# Reading an Interface: A Minibinder Against a HicB-Family Antitoxin

The target was a type II toxin-antitoxin system HicB family antitoxin from a Chloroflexota bacterium; the sequence used may be one domain of the full protein. Antitoxins of this family neutralize HicA toxins. The binder was a minibinder of 94 residues.

Target sequence: MKRSLDDYLSLRYEFHVIPDPDGLPAYVVLFPDLPGCLTQVERLDEVIPMAEDVRRLWLETAYEQGLEIPLPGSQAAAQLAST

Starting binder sequence: GPLRYQMKKLKDGTIRVIAFAYDEEDLEKVKELVKELAENYPGSVEVKVIILIYFPMTEKELIKLARELRELGKKGKIIINFMPVKKKKKKKKQ

Everything below, structures and binding outcomes alike, was computed from predicted models; nothing was measured in a laboratory.

## The site

The target offered a mixed surface. Its helices presented a largely nonpolar patch, including Leu57, Trp58 and Thr61, with acidic residues such as Asp53 and Glu64 nearby. Its strands and loops added Val28, Leu38, Pro35 and Gly36, along with the acidic Asp20, Asp22 and Glu42.

In the starting model, the binder answered with matching chemistry. Its Ile50 sat on Leu57, Trp58 and Thr61, and its Ile63 covered Pro21, Val28 and Leu38. Its Arg16 paired with Glu64, and its Arg67 with Asp20 and Asp22. The binder's last strand, residues 79 to 84, ran along the target from Met50 to Pro35.

Each variant below was compared with the reference, meaning the best design so far. At the outset, that was the starting binder.

## Asn81 to Phe

Relative to the reference, replacing Asn81 with Phe seemed to disfavor complex formation strongly, according to the prediction. The reference stayed unchanged.

Asn81 lies in the binder's last strand. Its side chain had hydrogen-bonded to the backbone of target residues Leu38 and Val54 while touching Cys37 and Val54. Phe81 rested on Val54 and Leu57 and made neither hydrogen bond. Nearby, the binder's Arg16, Ile18 and Ile50 each lost a contact. A likely reason is that the large, nonpolar ring could not replace the polar contacts of asparagine.

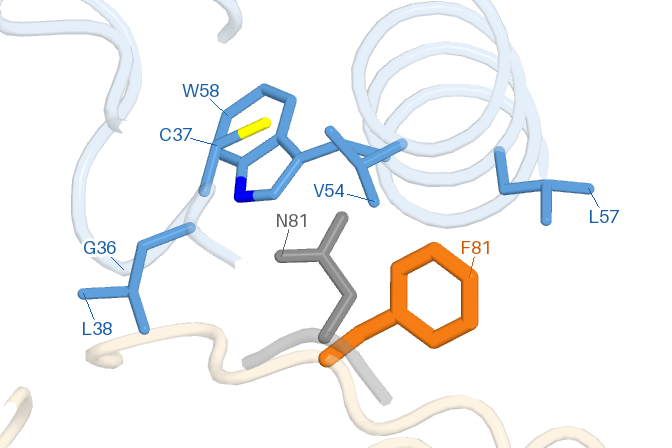
Close-up of Asn81 to Phe, with the old side chain in gray, the new one in orange and target residues, including Leu38, Val54 and Leu57, in blue. The close-ups each come from a single predicted structure, whose polar contacts are dashed; a bond that most other predictions lack is treated as absent in the text.

## Pro84 to Leu

In the Pro84 to Leu variant, predicted recognition of the target was improved over the reference. Leu84 was carried forward.

Pro84 sits at the end of the same strand, where it had touched target residues Pro35 and Gly36. Leu84 kept both contacts, reached the target's Leu80 and formed a backbone-to-backbone hydrogen bond with Pro35. The neighboring Phe82 gained a similar bond with Cys37. Proline's ring is closed onto its own backbone nitrogen, which limits its backbone hydrogen bonding; relief from that limit probably helped.

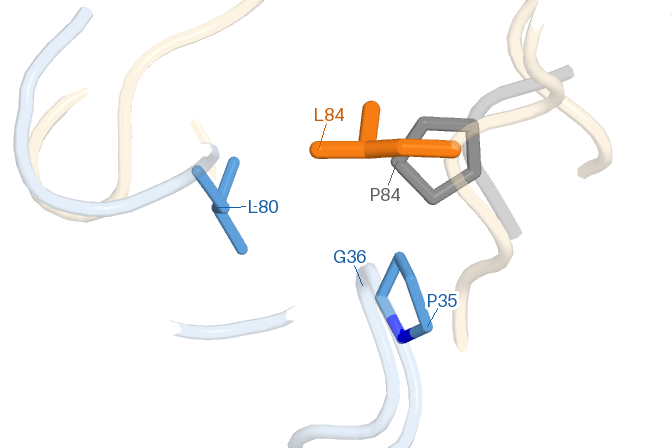
Close-up of Pro84 to Leu, with target residues Pro35, Gly36 and Leu80.

## Lys8 to Arg

Here's the takeaway for Lys8 to Arg: predicted binding held about steady. The replacement was not carried forward.

Lys8, in the binder's first strand, had no lasting contact with the target. Arg8 formed a salt bridge with the target's Glu64, a sensible pairing of opposite charges. Glu64 was already paired with the binder's Arg16, which may be why a second positive partner added little.

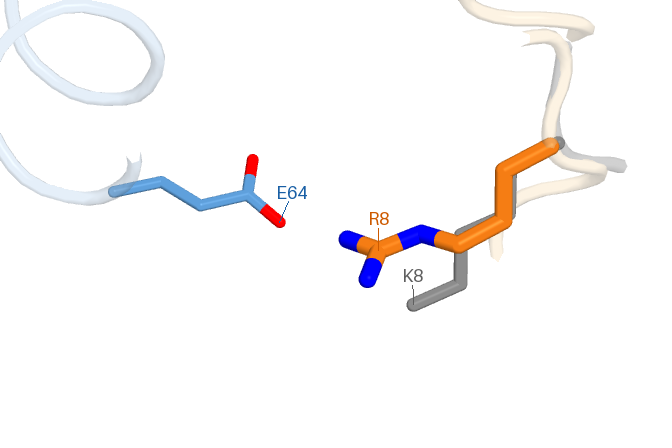
Close-up of Lys8 to Arg, with target residue Glu64.

## Leu84 to Lys

The Leu84 to Lys variant would presumably show binding about on par with the reference. Leu84 was retained.

Lys84 gave up the contact with the target's Leu80 but kept those with Pro35 and Gly36, as well as the backbone hydrogen bond with Pro35. That shared bond, which proline had lacked, offers a plausible reason why leucine and lysine scored alike.

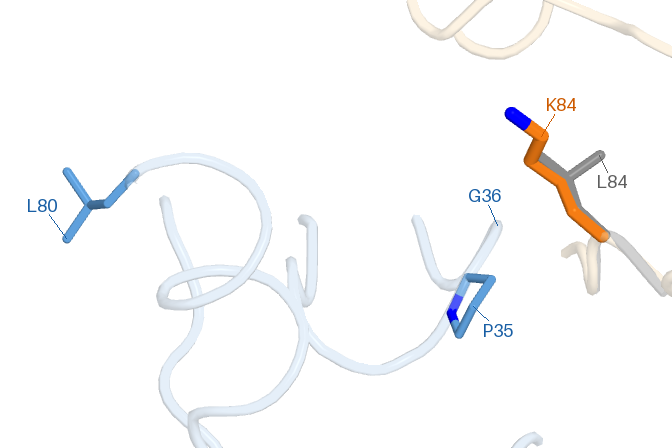
Close-up of Leu84 to Lys, with target residues Pro35, Gly36 and Leu80.

## Leu52 to Ala with Ile63 to Ser

With Leu52 to Ala and Ile63 to Ser taken on together, the binder's engagement with the target would likely be preserved, at about the level of the reference. Neither replacement was kept.

Leu52, in the third strand, had only grazed the target's Thr61, Gln65 and Leu67, and Ala52 made no lasting contact. Ile63, in the second helix, had covered Pro21, Val28 and Leu38; Ser63 held only Pro21. The binder's Glu71 also came near the target's Glu42, a pairing of like charges. These losses would suggest a penalty, and the contacts do not explain why none was predicted.

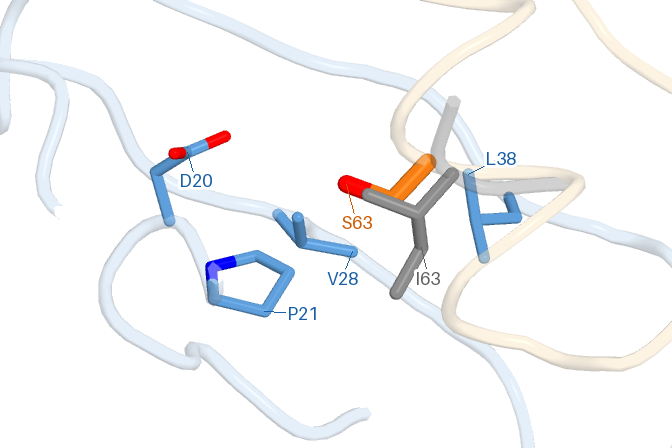
Close-up of Ile63 to Ser, with target residues Asp20, Pro21, Val28 and Leu38.

## Asn81 to Ser

According to the prediction, the Asn81 to Ser variant bound the target about as well as the reference. Asn81 stayed in place.

Ser81 kept the side-chain hydrogen bond to the backbone of the target's Leu38 and still touched Val54. It lost the bond to Val54's backbone and the contact with Cys37, and the binder's Phe82 lost its backbone hydrogen bond to Trp58. Unlike phenylalanine, serine is small and polar, which probably let it preserve the link to Leu38.

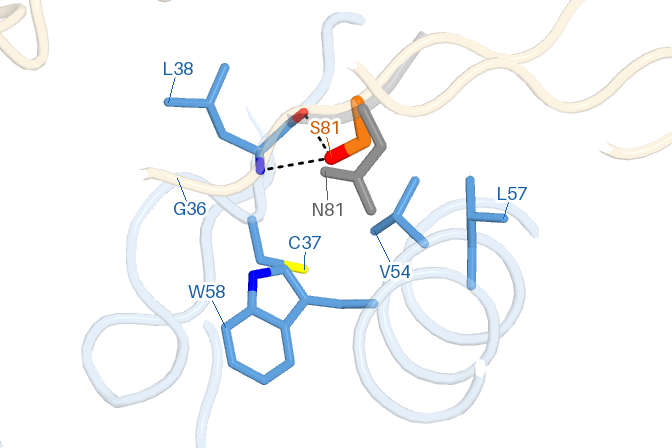
Close-up of Asn81 to Ser, with target residues including Leu38, Val54 and Trp58.

## Ile50 to Trp

Relative to the reference, Ile50 to Trp seemed to disfavor complex formation by a large margin, again as a prediction. Ile50 remained.

Ile50, in the third strand, faced the nonpolar patch of Leu57, Trp58 and Thr61 on the target. Trp50 still touched Leu57 and Trp58 but lost Thr61. Elsewhere on the binder, Arg16 lost Leu57, Arg70 lost Glu42 and Ile79 lost Met50. Tryptophan is nonpolar enough for such a patch, so its much greater size is the likelier problem.

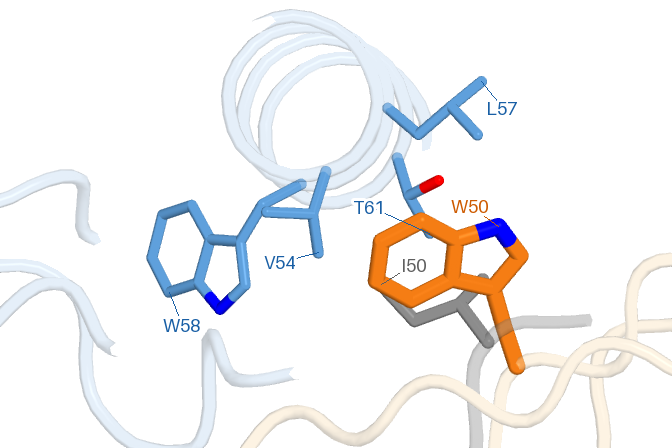
Close-up of Ile50 to Trp, with target residues Val54, Leu57, Trp58 and Thr61.

## Asn81 to Phe, now alongside Leu84

In this variant, which repeated an earlier replacement in the newer reference, predicted recognition of the target was far poorer than in the reference. Asn81 was retained once more.

Phe81 again touched Val54 and Leu57 and again lacked the hydrogen bonds to the backbone of Leu38 and Val54. The binder's Arg16, Ile18 and Ile50 lost the same contacts as before, with Leu57, Thr61 and Trp58 respectively. Leu84 evidently did not offset the effect, which fits the earlier inference about a bulky, nonpolar ring at this position.

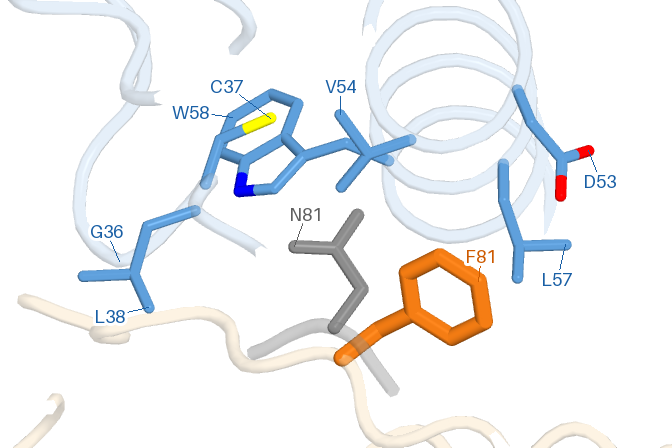
Close-up of Asn81 to Phe beside Leu84, with target residues including Leu38, Asp53, Val54 and Leu57.

## Thr58 to Trp

Here's the takeaway for Thr58 to Trp: binding was expected to hold about steady. Thr58 was kept.

Thr58 lies in a binder loop and had only brushed the target's Leu80. Trp58 of the binder made an equally faint contact with the target's Thr83. The binder's Lys48 lost a salt bridge with Asp53, yet no clear cost was predicted. A large side chain was probably tolerated because this loop contributes so little contact.

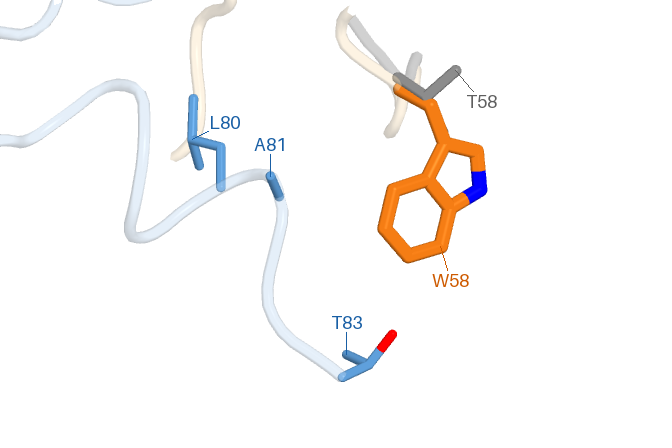
Close-up of Thr58 to Trp, with target residues Leu80, Ala81 and Thr83.

## Arg70 to Tyr

The Arg70 to Tyr variant would presumably bind about on par with the reference. Arg70 stayed.

Arg70, in the second helix, had touched the target's Glu42 and formed a salt bridge with it. Tyr70 replaced that charge pairing with a hydrogen bond to Glu42 and also touched Gln40. The binder's Arg67 gained a contact with Asp22. Tyrosine's polar hydroxyl probably compensated for the missing positive charge.

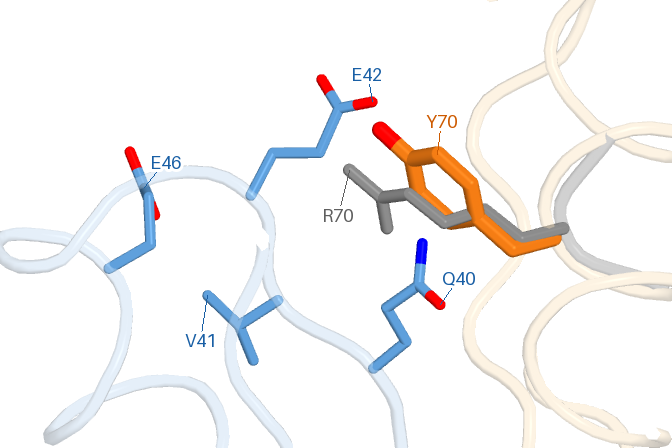
Close-up of Arg70 to Tyr, with target residues Gln40, Val41, Glu42 and Glu46.

## Phe20 to Val

If the binder took on Phe20 to Val, its predicted engagement with the target would likely be preserved, with little change either way. Phe20 was retained.

Phe20, in the second strand, had rested against the target's Gln65. The smaller Val20 made no lasting contact. Because Gln65 is polar, an aromatic ring against it may have contributed little in the first place.

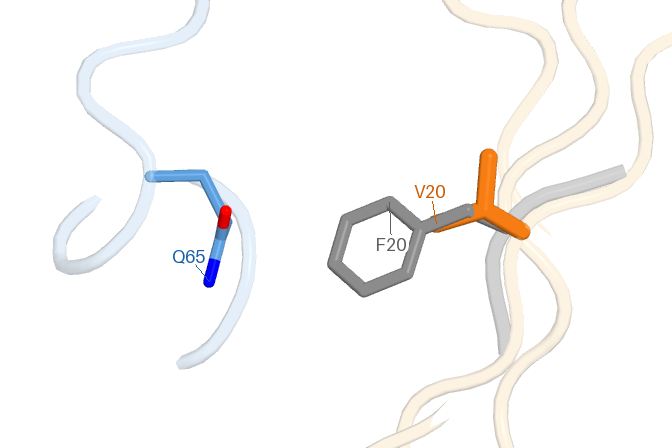
Close-up of Phe20 to Val, with target residue Gln65.

## Leu62 to Glu

According to the prediction, the Leu62 to Glu variant bound the target about as well as the reference. Leu62 remained.

Leu62, in the second helix, had touched two nonpolar target residues, Leu38 and Leu80. Glu62 touched Gly36 instead, and the binder's Arg70 lost its contact with Glu42. Exchanging a nonpolar side chain for a charged one here might have been expected to cost something; the contacts do not show why it did not.

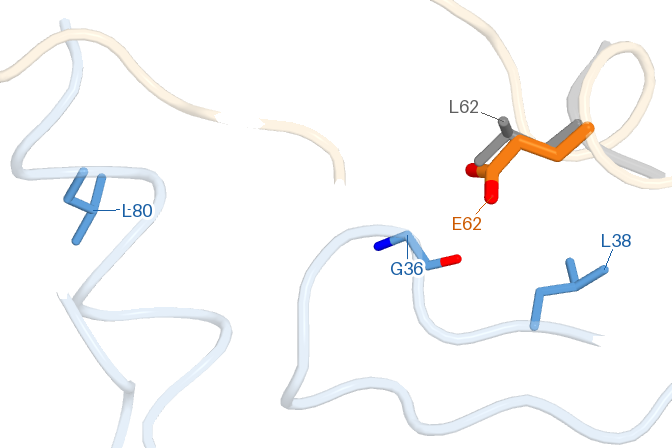
Close-up of Leu62 to Glu, with target residues Gly36, Leu38 and Leu80.

## Ile80 to Met

Relative to the reference, Ile80 to Met seemed to leave predicted complex formation essentially unaffected. Ile80 was kept.

Residue 80 belongs to the binder's last strand, and its one listed link to the target was a hydrogen bond from its own backbone to Thr39. Met80 made the same bond. Since the side chain was not involved, exchanging one nonpolar residue for another would plausibly matter little.

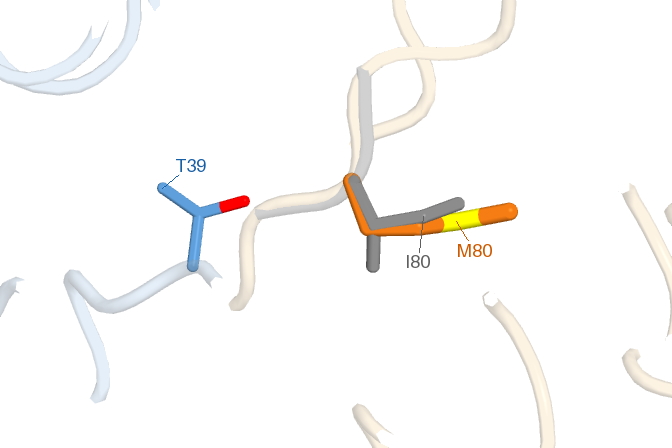
Close-up of Ile80 to Met, with target residue Thr39.

## Ile63 to Gln with Phe82 to Glu

In the variant combining Ile63 to Gln and Phe82 to Glu, predicted recognition of the target was poorer than in the reference. Both original residues stayed.

Gln63 kept Val28 and Leu38 but lost Pro21, while its backbone gained a hydrogen bond to Gln40. Phe82, in the last strand, had touched Gly36 and Leu38. Glu82 lost both contacts and the backbone hydrogen bond to Trp58, though it kept the one with Cys37. The binder's Leu62 also lost Leu38. A charged side chain suits nonpolar Leu38 poorly, which may have contributed, but the pair does not show which replacement did the harm.

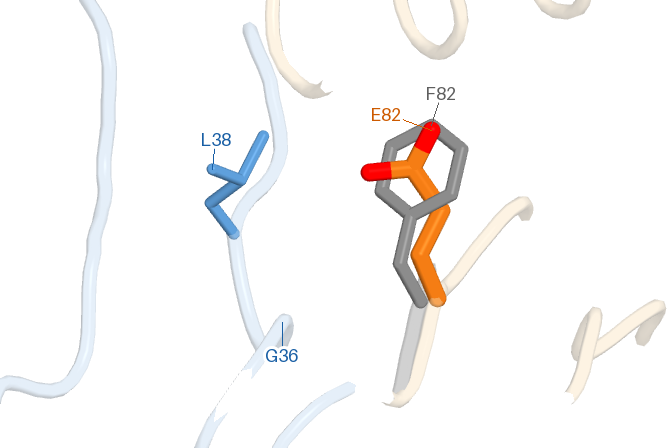
Close-up of Phe82 to Glu, with target residues Gly36 and Leu38.

## Ile63 to Met with Lys86 to Arg

Here's the takeaway for Ile63 to Met with Lys86 to Arg: predicted binding held about steady. Neither was carried forward.

Met63 kept the contacts with the target's Pro21 and Val28 but lost Leu38. At the binder's tail, Arg86 made the same faint contact with Glu68 as Lys86 had. Both replacements conserved the general character of the side chain, nonpolar in one case and positive in the other, which probably accounts for the small effect.

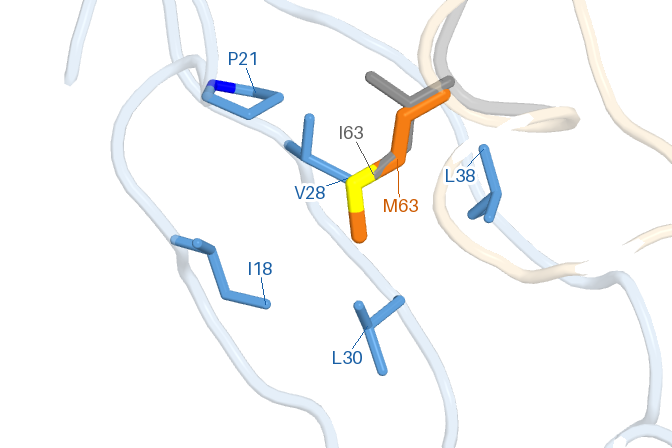
Close-up of Ile63 to Met, with target residues Ile18, Pro21, Val28, Leu30 and Leu38.

## Lys8 to Arg with Asn81 to Thr

The variant carrying both Lys8 to Arg and Asn81 to Thr was predicted to bind the target better than the reference did. Both replacements were carried forward.

Arg8 again formed a salt bridge with the target's Glu64. Thr81 kept the side-chain hydrogen bond to the backbone of Leu38, gave up the one to Val54, and touched Val54 and Leu57. Threonine combines a polar hydroxyl with a small nonpolar methyl, a plausible match for this mixed spot. Arg8 alone had made little difference earlier, but Thr81 was never tried alone, so the gain belongs to the pair.

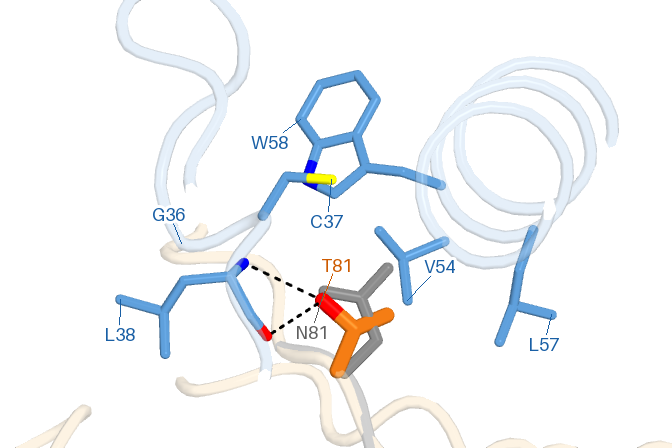
Close-up of Asn81 to Thr, with target residues including Leu38, Val54 and Leu57.

## Arg8 to Asn with Arg70 to His

With Arg8 to Asn and Arg70 to His together, the binder's predicted engagement with the target would likely be preserved, close to the level of the reference. Arg8 and Arg70 both stayed.

Asn8 lost the salt bridge with the target's Glu64. His70 kept its contacts with Gln40 and Glu42 and hydrogen-bonded to Glu42, in place of arginine's salt bridge. The binder's Lys74 formed a new salt bridge with Glu42, which may have made up for some of the lost charge pairing.

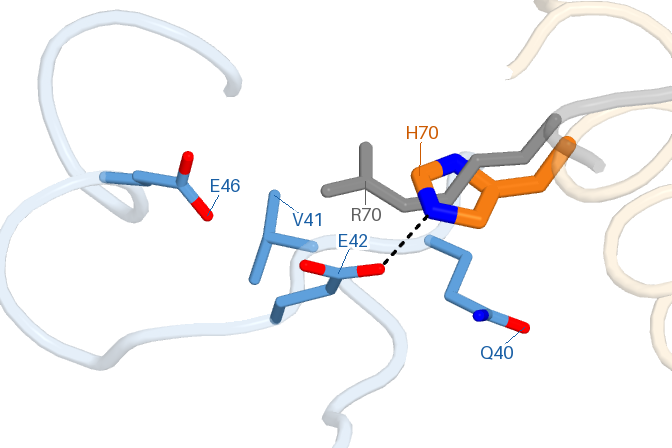
Close-up of Arg70 to His, with target residues Gln40, Val41, Glu42 and Glu46.

## Lys48 to Ser

According to the prediction, the Lys48 to Ser variant bound the target about as well as the reference. Lys48 was retained.

Lys48, in the third strand, had paired with the target's Asp53 and touched Leu57. Ser48 kept only Leu57. The binder's Arg16 exchanged its salt bridge with Glu64 for one with Glu60, and Arg70 gained a hydrogen bond to Gln40. These shifts among polar contacts may have balanced the lost charge pair.

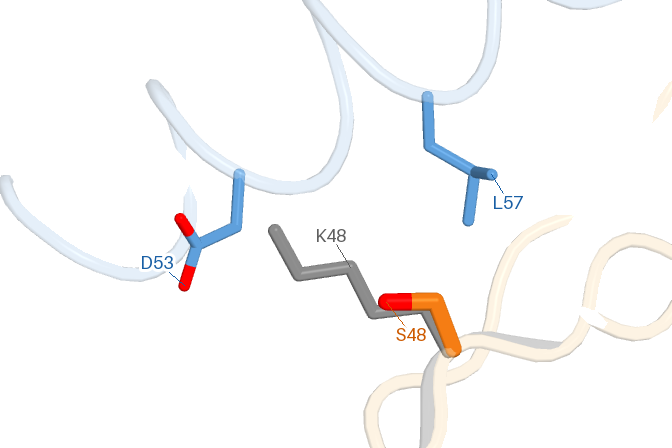
Close-up of Lys48 to Ser, with target residues Asp53 and Leu57.

## The final design

The best design overall was the one carrying Arg8, Thr81 and Leu84. It was predicted to bind far better than the starting binder, and its modelled interface was a confident one. Whether it binds in reality remains unknown.

Final binder sequence: GPLRYQMRKLKDGTIRVIAFAYDEEDLEKVKELVKELAENYPGSVEVKVIILIYFPMTEKELIKLARELRELGKKGKIIITFMLVKKKKKKKKQ

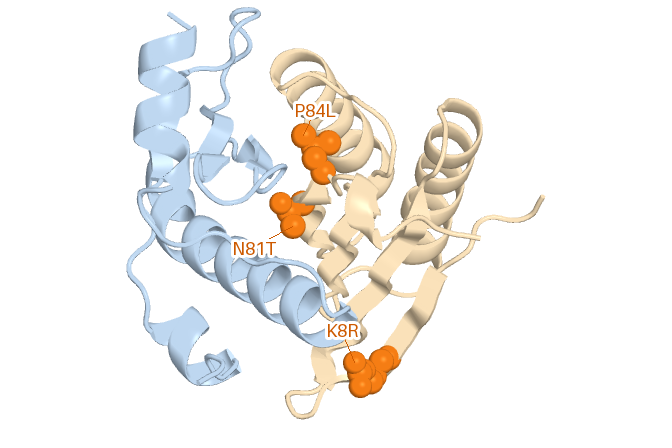
The whole final complex, with the target in pale blue, the binder in pale orange and the side chains that differ from the start as orange spheres.

## What this target wants from a binder

The predictions favor a last binder strand that lies close along the target. At position 84, they favor a residue other than proline: leucine and lysine scored alike, and both kept the backbone bond with the target's Pro35. At position 81, they favor a small, polar side chain that can reach the backbone of Leu38. Serine matched asparagine, threonine was part of an improved pair, and phenylalanine fared far worse both times.

Against the target's Leu57, Trp58 and Thr61, the predictions favor a nonpolar side chain of moderate size at position 50, where isoleucine far outscored tryptophan. Phenylalanine at position 82 looks worth keeping beside Gly36 and Leu38, although glutamate was tested there only together with a change at position 63. Position 63 itself accepted serine and methionine, each within a pair, so its need for isoleucine is unproven.

The target's acidic residues invite positive or hydrogen-bonding partners, but single pairings seemed replaceable. Tyrosine served at position 70, as did histidine within a pair, and serine served at position 48. Arg8 belongs to the best design, yet its own contribution appears small. Positions 20, 58, 62 and 80 also tolerated the replacements tried.

What the predictions most clearly advise against is a bulky aromatic side chain at position 81 or tryptophan at position 50. They also give reason for caution about placing a negative charge at position 82.